The target was the acetyltransferase YpeA from Oscillospiraceae.

Target sequence: MSVTIAPAVAEQLGEIAAIECAALPAEAWGKQQLANALCDQQQLFLVACAGDGTVVGHILCRVVCGDGELLSLAVSPAARCRGVGRALLQAAQKEALRRGCTAMGLEVRAQNRAAIALYRDQGFIPVGRRRGFYRAPIDDALVMLWQPPRPTQDRSERTAVGGEIEI

Starting minibinder sequence: SVNLWDPDAVAAEMEKLAAADPKLKEFYDTVKAGDFKRALALFNELYNSGKYTDEQLRVANFFMRLKQKQ

Folding the sequences together gives this model.
């Protein structure tokens, strides 16, 4: 699926909230929480849009003093398994690197095999576990950490595009 | 340094910081009260003040974030 990845704007918050509710009902961010995040000075908030401008996914991160946190990654149920989540994550990792990020961490339901596989493929490794962290149903959180490779003078950043393997 | 992904370690360090600095105390109390919109605004004031080390700001940020997740 071909998508355009761009910074989130306030007009999209209703669509983003609907995706949160559909994709992550127990952990869903409400519209007001998303609005607060959009105004956060430290936020990294990207959306994926289909060719008709419809929001099909988003990623929300925070980068503070070189440390990143992936707060939410959600893809519309109708757009799942088409590379949208990977494209969003790759774009967020590229932007975090530009901001000087040296590590990014996340929590994910230990039973969410698809998400864990995506994070491992993008260089996140398990570094901890929080028992009973999630509810409805009860599940542990797997804590995963990405430590990007040292910056190089290689021109990969000049050729990188959203939604592709290249950084 | 503090393991930012260990909630108990972060909370202990944040408590020490709050005991030593009134603005960090205000932030700490705001987070504990669950007022995360105000806590974020206070965090940005701490960040923009230029008075705190990167480690202090990382601890403050993760304290707020881990409390939001509870």
């Amino acid at each position: 699926m071909s998508v355009t990845i761009a910074p989130a704007v306030a007009e999209q918050l209703g669509e983003i909230a609907a995706i949160e509710c559909a994709a992550l009902p127990a952990e869903a961010w409400g519209k007001q929480q998303l609005a607060n995040a959009l105004c956060d000075q430290q936020q990294l908030f990207l959306v994926a849009c289909a060719g008709d401008g419809t929001v099909v996914g988003h990623i929300l991160c925070r980068v503070v003093c070189g440390d990143g946190e992936l707060l939410s990654l959600a893809v519309s149920p109708a757009a799942r398994c088409r590379g949208v989540g990977r494209a969003l994550l790759q774009a967020a990792q590229k932007e975090a690197l530009r901001r000087g990020c040296t590590a990014m961490g996340l929590e994910v339901r230990a039973q969410n095999r698809a998400a864990i596989a995506l994070y491992r493929d993008q260089g996140f490794i398990p570094v901890g576990r929080r028992r009973g962290f999630y509810r409805a149903p009860i599940d542990d959180a797997l804590v995963m950490l990405w430590q990007p490779p040292r910056p190089t003078q290689d021109r990969s950043e000049r050729t990188a595009v959203g939604g592709e393997i290249e950084i | 340094s503090v393991n930012l992904w260990d909630p108990d370690a972060v909370a202990a360090e944040m408590e020490k910081l709050a005991a030593a600095d009134p603005k960090l105390k205000e932030f700490y109390d705001t987070v504990k009260a669950g007022d995360f919109k105000r806590a974020l605004a206070l965090f940005n004031e701490l960040y923009n003040s230029g008075k705190y080390t990167d480690e202090q700001l990382r601890v403050a940020n993760f304290f707020m974030r881990l409390k939001q997740k509870q």

All structures and binding outcomes here were predicted by computer rather than measured.

## Trial 1

The Leu4Met and Asp54Arg variant was predicted to lose affinity relative to the starting design. In the binder's opening loop, Met4 gave up leucine's faint contact with target Asp67. In helix 4, Arg54 rested against target Cys65 as aspartate had. Other contacts disappeared, including binder Arg58's hydrogen bond to the Cys65 backbone, so the cost may have been indirect.

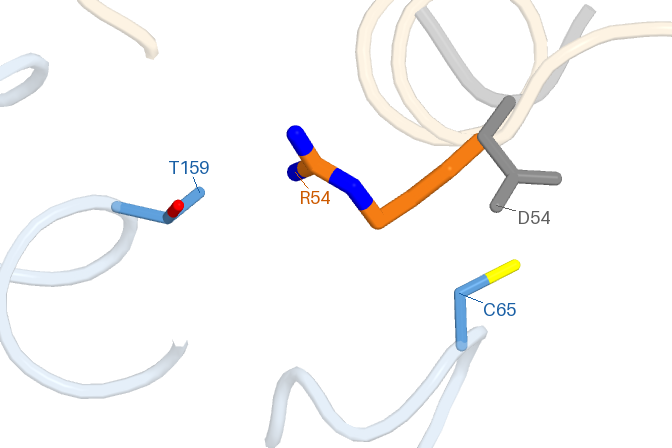
Asp54Arg near target Cys65 and Thr159, with the old side chain gray, the new one orange and target residues blue. These views use one predicted model apiece and draw its polar contacts as dashes; a bond that most other predictions lack is treated as absent in the text.

## Trial 2

With Leu40Val, Phe43His and Lys69Val, binding was expected to decrease sharply. No reliable bound arrangement emerged. In binder helix 3, Leu40 had lain against target Asp40, and Phe43 against target Val64. Binder Lys69, in helix 4, had formed salt bridges with target Glu69 and Glu107. Valine cannot pair with those acids, though any of the replacements could have contributed.

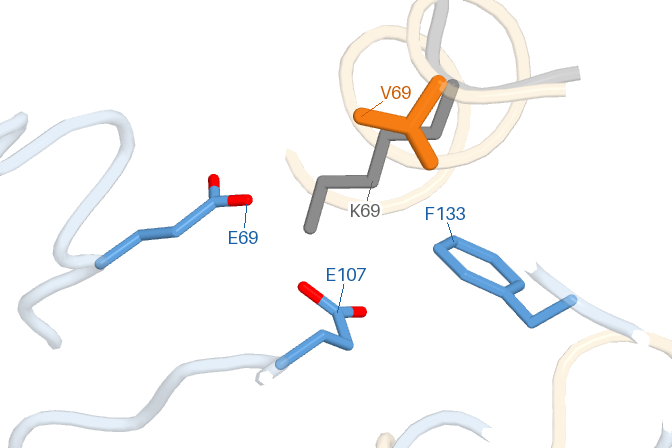
Lys69Val, overlaid on the earlier pose, with target Glu69, Glu107 and Phe133.

## Trial 3

After Asp54Ile, predicted affinity was lower. Isoleucine still touched target Cys65, and binder Phe62 gained contact with target Asp67. As in trial 1, however, binder Trp5 left target Glu69 and binder Arg58 lost its hydrogen bond. Aspartate may have helped position its neighbors, since its own contact did not explain the preference.

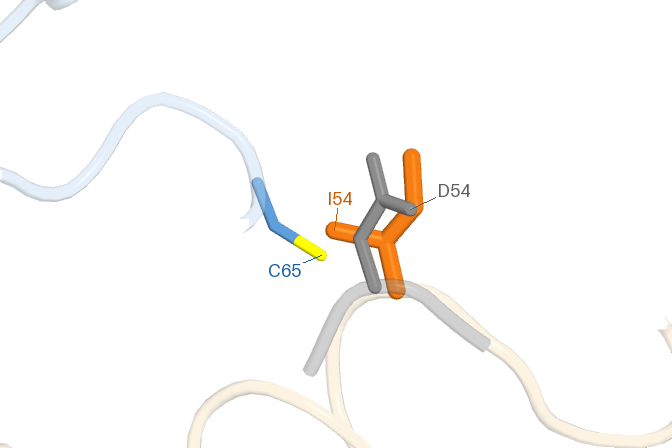
Asp54Ile beside target Cys65.

## Trial 4

Modelling indicated that Phe43Trp and Arg58Lys greatly weakened the interface. The binder's placement became uncertain. Tryptophan may have been too bulky where phenylalanine had met target Val64. Lysine kept the charge that Arg58 had paired with target Asp67, though it offers fewer ways to hydrogen-bond. The effects could not be separated.

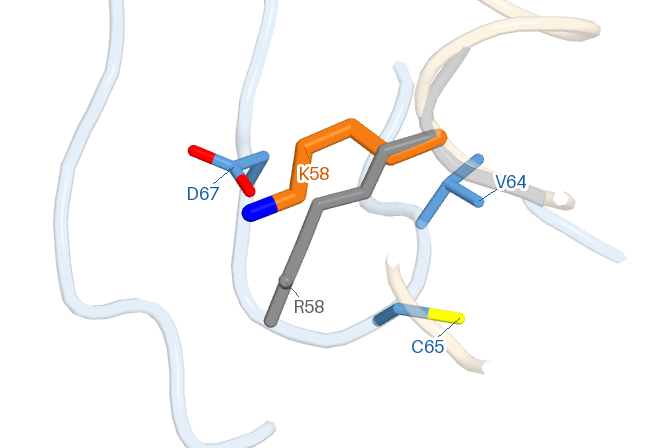
Arg58Lys, overlaid on the earlier pose, with target Val64, Cys65 and Asp67.

## Trial 5

Under Trp5Leu and Met64Glu, predicted affinity moved steeply downward. Trp5, in the binder's opening loop, had nestled against target Glu69, Gly105, Leu106, Glu107 and Val143. The binder shifted, and Leu5 met target Val127 and Ile167 instead, keeping the backbone hydrogen bond to target Arg130. In helix 4, binder Glu64 gained a salt bridge with target Arg62, which evidently could not compensate. Leucine was probably a poor substitute for the broad ring.

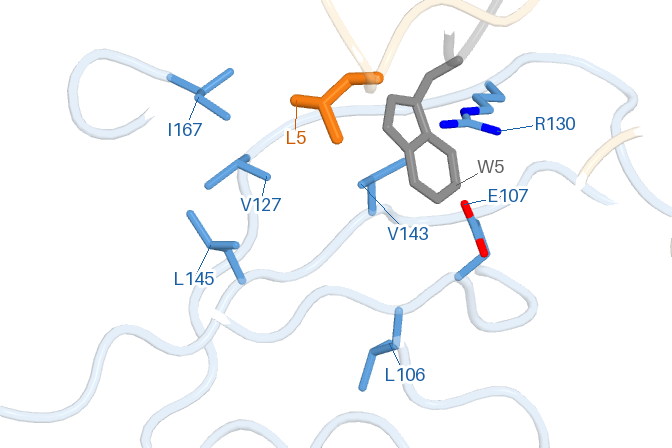
Trp5Leu among target residues including Leu106, Val127, Arg130, Val143 and Ile167.

## Trial 6

Grafting Lys37Phe and Leu66Ala onto the running best was predicted to loosen its grip severely. The model found no dependable way to seat the binder. Lys37, in helix 3, had leaned on target Asn36, while Leu66, in helix 4, had grazed target Glu107 and Arg130. Such modest contacts did not readily explain so large a drop.

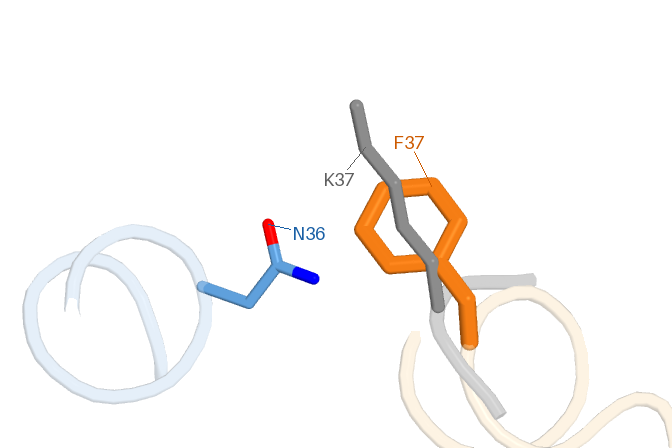
Lys37Phe near target Asn36.

## Trial 7

The Leu40His, Arg58Phe and Leu66Gln variant was predicted to lose much of its affinity. It had no trustworthy bound structure. Phenylalanine could reproduce neither Arg58's salt bridge with target Asp67 nor its hydrogen bond to the target Cys65 backbone. That was a plausible cause, although the replaced leucines had also touched the target.

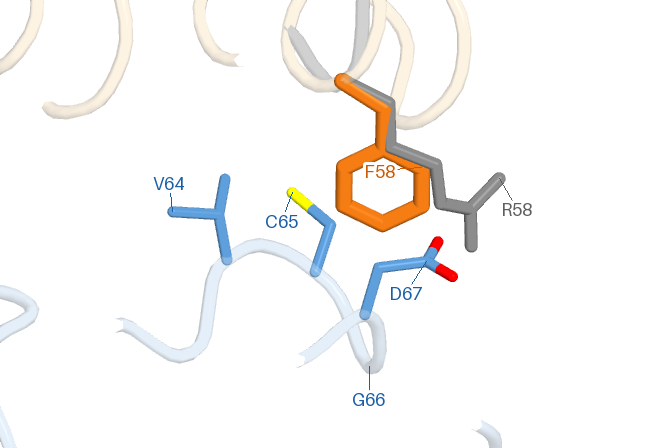
Arg58Phe, overlaid on the earlier pose, with target Val64, Cys65, Gly66 and Asp67.

## Trial 8

With Trp5Tyr and Pro7Met, binding was expected to decrease. Binder Tyr5 hydrogen-bonded to the target Gly105 backbone and touched target Val143 and Leu145, but lacked tryptophan's contacts with target Glu69, Leu106 and Glu107. Met7, in helix 1, met target Arg130 as proline had. The smaller ring may have filled the site less well, or proline's rigidity may have been missed.

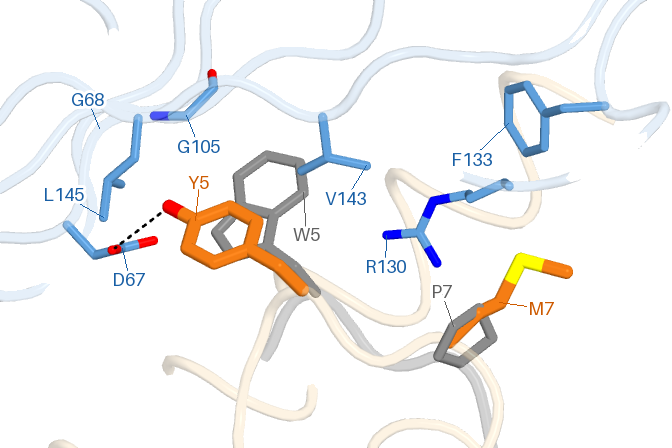
Trp5Tyr and Pro7Met with target residues including Gly105, Arg130, Val143 and Leu145.

## Trial 9

After Lys37Asp and Leu40Gln, predicted affinity was higher. Binder Asp37 only brushed target Asn36. Where leucine had simply rested against target Asp40, binder Gln40 hydrogen-bonded to target Gln42 and Arg62. Binder Phe43 and Asn44 also engaged Gln42, while binder Tyr47 drew away from it. An amide seemed to suit this polar patch, though neither replacement was tested alone. Both were carried forward in the new running best.

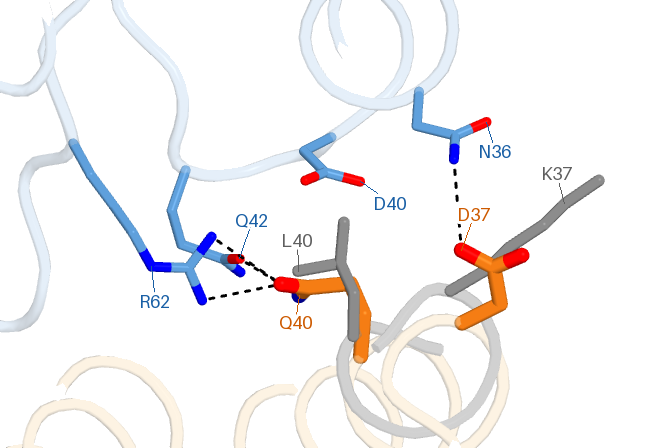
Leu40Gln and Lys37Asp with target Asn36, Asp40, Gln42 and Arg62.

## Trial 10

Modelling indicated that Asp8Glu, Phe62Arg and Lys67Gln strengthened the interface. In binder helix 4, Phe62 had only skimmed target Asp67 and Gly68, whereas the arginine formed salt bridges with target Asp67 and Glu69. Binder positions 8 and 67 made no lasting contact before or after, and the recent contacts with target Gln42 faded. Charge pairing was the likeliest explanation, though it was not isolated. All three replacements joined the running best.

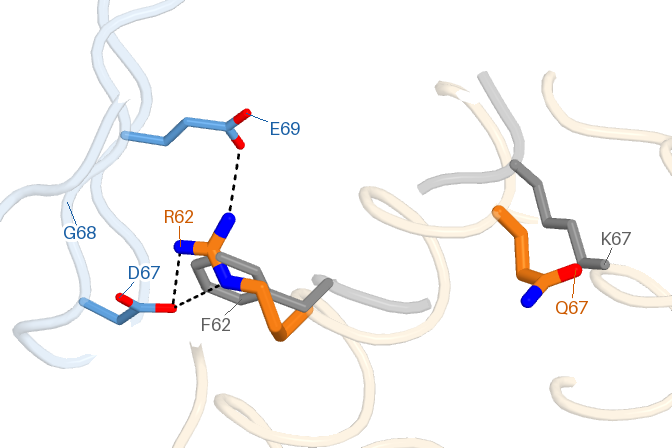
Phe62Arg and Lys67Gln with target Asp67, Gly68 and Glu69.

## Trial 11

Under Leu4Lys, Phe43Ala and Arg58Lys, predicted affinity moved far downward. Binder Lys4 gained a salt bridge with target Asp67, but Ala43 no longer reached target Val64, and Lys58 lacked the hydrogen bond to target Cys65. The binder shifted, breaking the salt bridges from its Arg62 to target Asp67 and from its Lys69 to target Glu69. Removing the phenylalanine ring may have taken away a support for the whole arrangement.

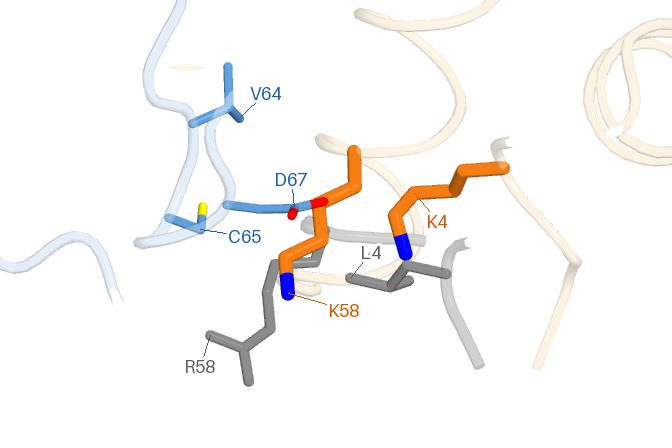
Arg58Lys and Leu4Lys with target Val64, Cys65 and Asp67.

## Trial 12

Grafting Trp5Arg, Tyr47Ser and Asp54Tyr onto the running best was predicted to loosen its grip drastically. No convincing complex formed in the model. Binder Trp5 had sat against target Gly105, Val143 and Leu145, a nonpolar surface probably ill suited to arginine's charge. The variant also shortened the lightly engaged Tyr47 in helix 3 and replaced Asp54 beside target Cys65, so the cause remained ambiguous.

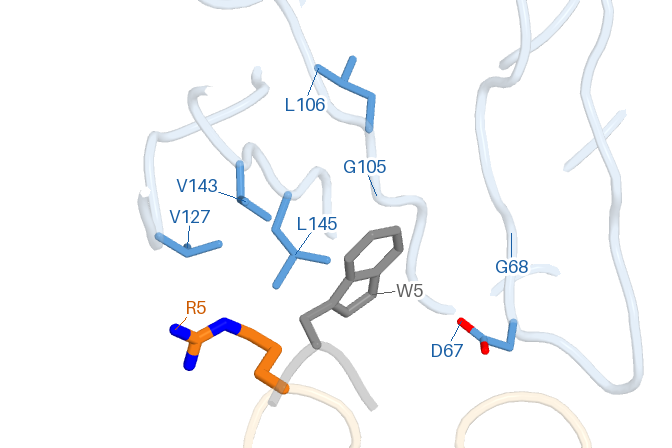
Trp5Arg among target residues including Gly105, Leu106, Val143 and Leu145.

## Trial 13

The Asn48Leu and Gln70Met variant was predicted to lose affinity. Asn48, in binder helix 3, had hydrogen-bonded to target Gln41, which leucine's side chain cannot do. Position 70, at the binder's tail, stayed clear of the target either way. The missing bond was the simplest explanation, even though binder Trp5 regained a backbone hydrogen bond to target Arg130.

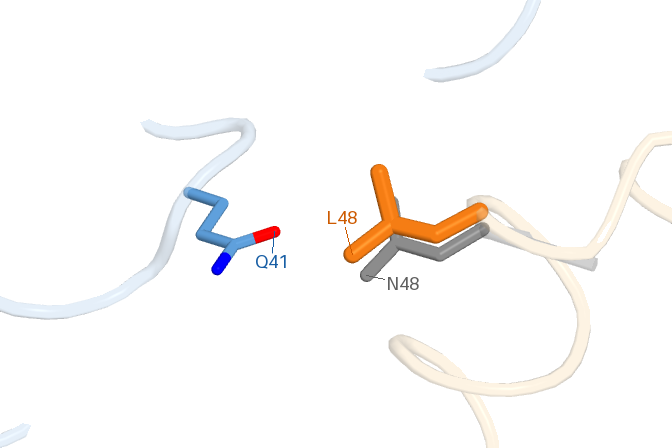
Asn48Leu beside target Gln41.

## Trial 14

With Tyr47Phe, Arg62Met and Lys69Glu, binding was expected to decrease markedly. The binder could not be placed with confidence. Its Arg62 and Lys69 had together paired with target Asp67, Glu69 and Glu107. Neutralizing one charge and reversing the other probably turned attraction into repulsion. Removing the hydroxyl of binder Tyr47, which had only light contacts, seemed a smaller change.

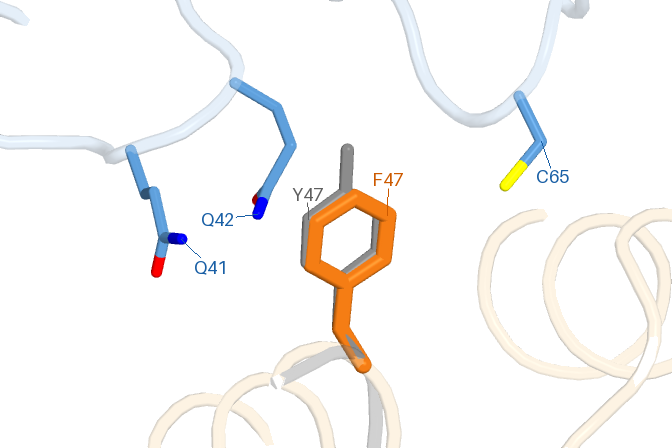
Tyr47Phe, overlaid on the earlier pose, with target Gln41, Gln42 and Cys65.

## Trial 15

After Leu4Lys, Tyr47Gln and Leu66Glu, predicted affinity was lower. Binder Gln47 gained a hydrogen bond to target Gln42, and binder Glu66 a salt bridge with target Arg130, while Lys4 touched target Asp67 more faintly than leucine had. These contacts did not clearly explain the decline. Exposed polar pairs compete with water, so they may have contributed little.

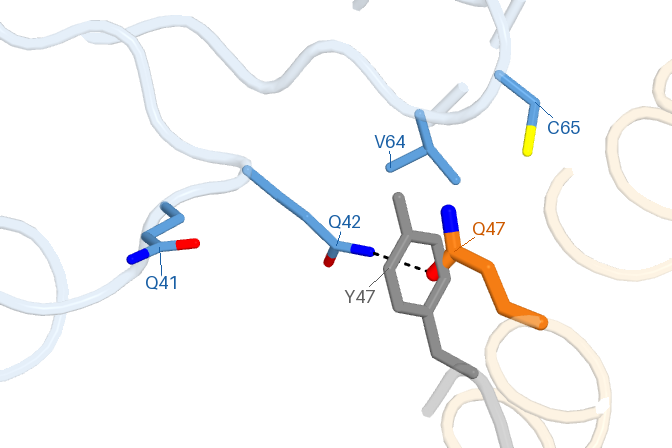
Tyr47Gln with target Gln41, Gln42, Val64 and Cys65.

## Trial 16

Modelling indicated that Leu17Met, Gln40Leu and Arg58Lys left the interface about as strong as before. Position 17, in binder helix 1, remained away from the target. Binder Leu40 lost glutamine's hydrogen bond to target Arg62. Binder Lys58 lost the bond to target Cys65 but still lay against it and target Asp67, and binder Tyr47 settled against target Gln42.

Neither hydrogen bond therefore seemed essential here. That tempered the case for Gln40 in trial 9 and cast more suspicion on the Phe43 replacements in trials 4 and 11. The running best was retained.

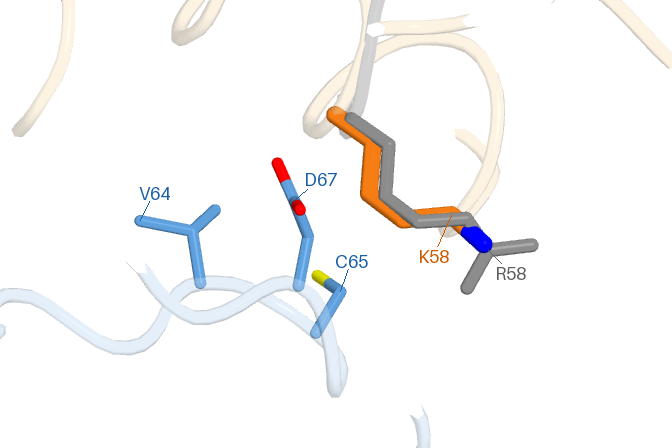
Arg58Lys with target Val64, Cys65 and Asp67.

## Trial 17

Under Leu66Pro, predicted affinity moved downward. Proline lost leucine's slight contact with target Arg130. Nearby, binder Lys69 lost its salt bridge with target Glu69 and its packing against target Glu107, although binder Asn61 and Arg62 made new contacts with Glu69. Proline cannot donate a helical backbone hydrogen bond, so it may have distorted the end of helix 4.

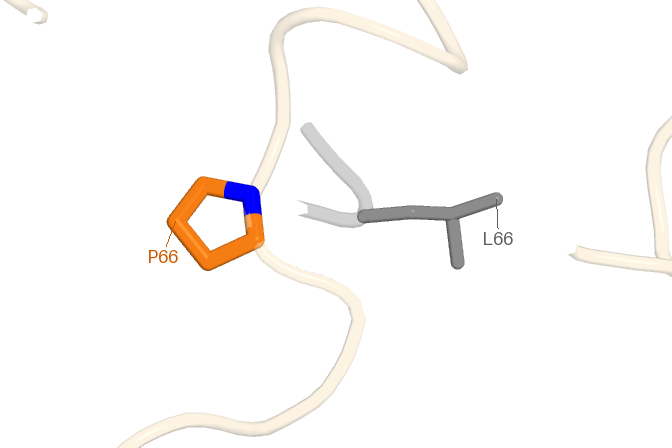
Leu66Pro, with the old binder overlaid on the new pose and no target residue close enough to draw.

## Trial 18

Grafting Leu66Tyr onto the running best was predicted to improve its grip. Tyrosine packed against target Arg130, which leucine had only grazed. Binder Trp5 regained its backbone hydrogen bond to that arginine, binder Pro7 rested against it again, and binder Gln40 recovered its bond to target Gln42. An aromatic face can pair well with arginine's flat, charged group, which may explain the gain from this lone replacement. It was kept.

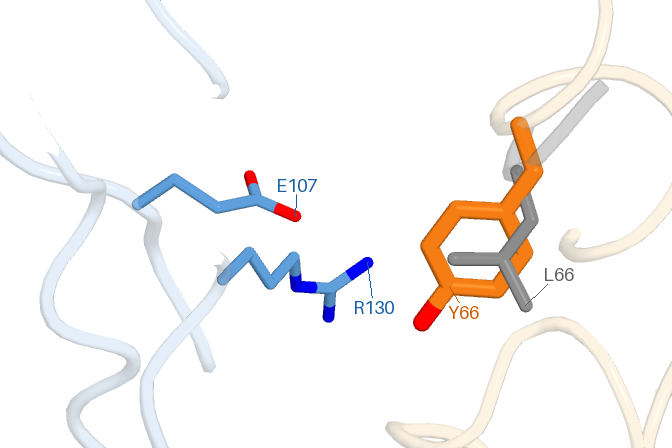
Leu66Tyr with target Glu107 and Arg130.

## The final design

The trial 18 design was the overall best, carrying Asp8Glu, Lys37Asp, Leu40Gln, Phe62Arg, Leu66Tyr and Lys67Gln. It was predicted to bind far better than the starting design, with a confidently modelled interface.

Final sequence: SVNLWDPEAVAAEMEKLAAADPKLKEFYDTVKAGDFDRAQALFNELYNSGKYTDEQLRVANRFMRYQQKQ

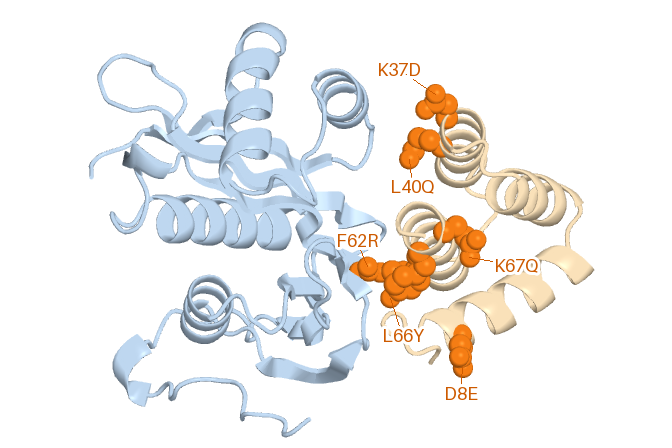
The final complex, with the target pale blue, the binder pale orange and the side chains that differ from the start as orange spheres.

## What this target wants from a binder

The predictions favored aromatic side chains at three binder positions: Trp5 against target Gly105, Leu106, Val143 and Leu145; Phe43 against target Val64; and Tyr66 against target Arg130. Only the tyrosine's benefit was isolated, but every variant that replaced Trp5 or Phe43 fared worse, even with another aromatic residue.

They also favored positive charge along helix 4, facing the acidic strand residues Asp67, Glu69 and Glu107 of the target. Binder Arg58, Arg62, Arg65 and Lys69 supplied it, with lysine apparently tolerable at position 58. Near the target's Gln41 and Gln42 loop, the preferred design used amides at binder positions 40, 44 and 48, with better support for Asn48 than for Gln40. Binder Asp54 was best left beside target Cys65.

The predictions argued against proline at binder position 66, against neutralizing or reversing the basic residues of helix 4, and against trading established packing for an extra salt bridge.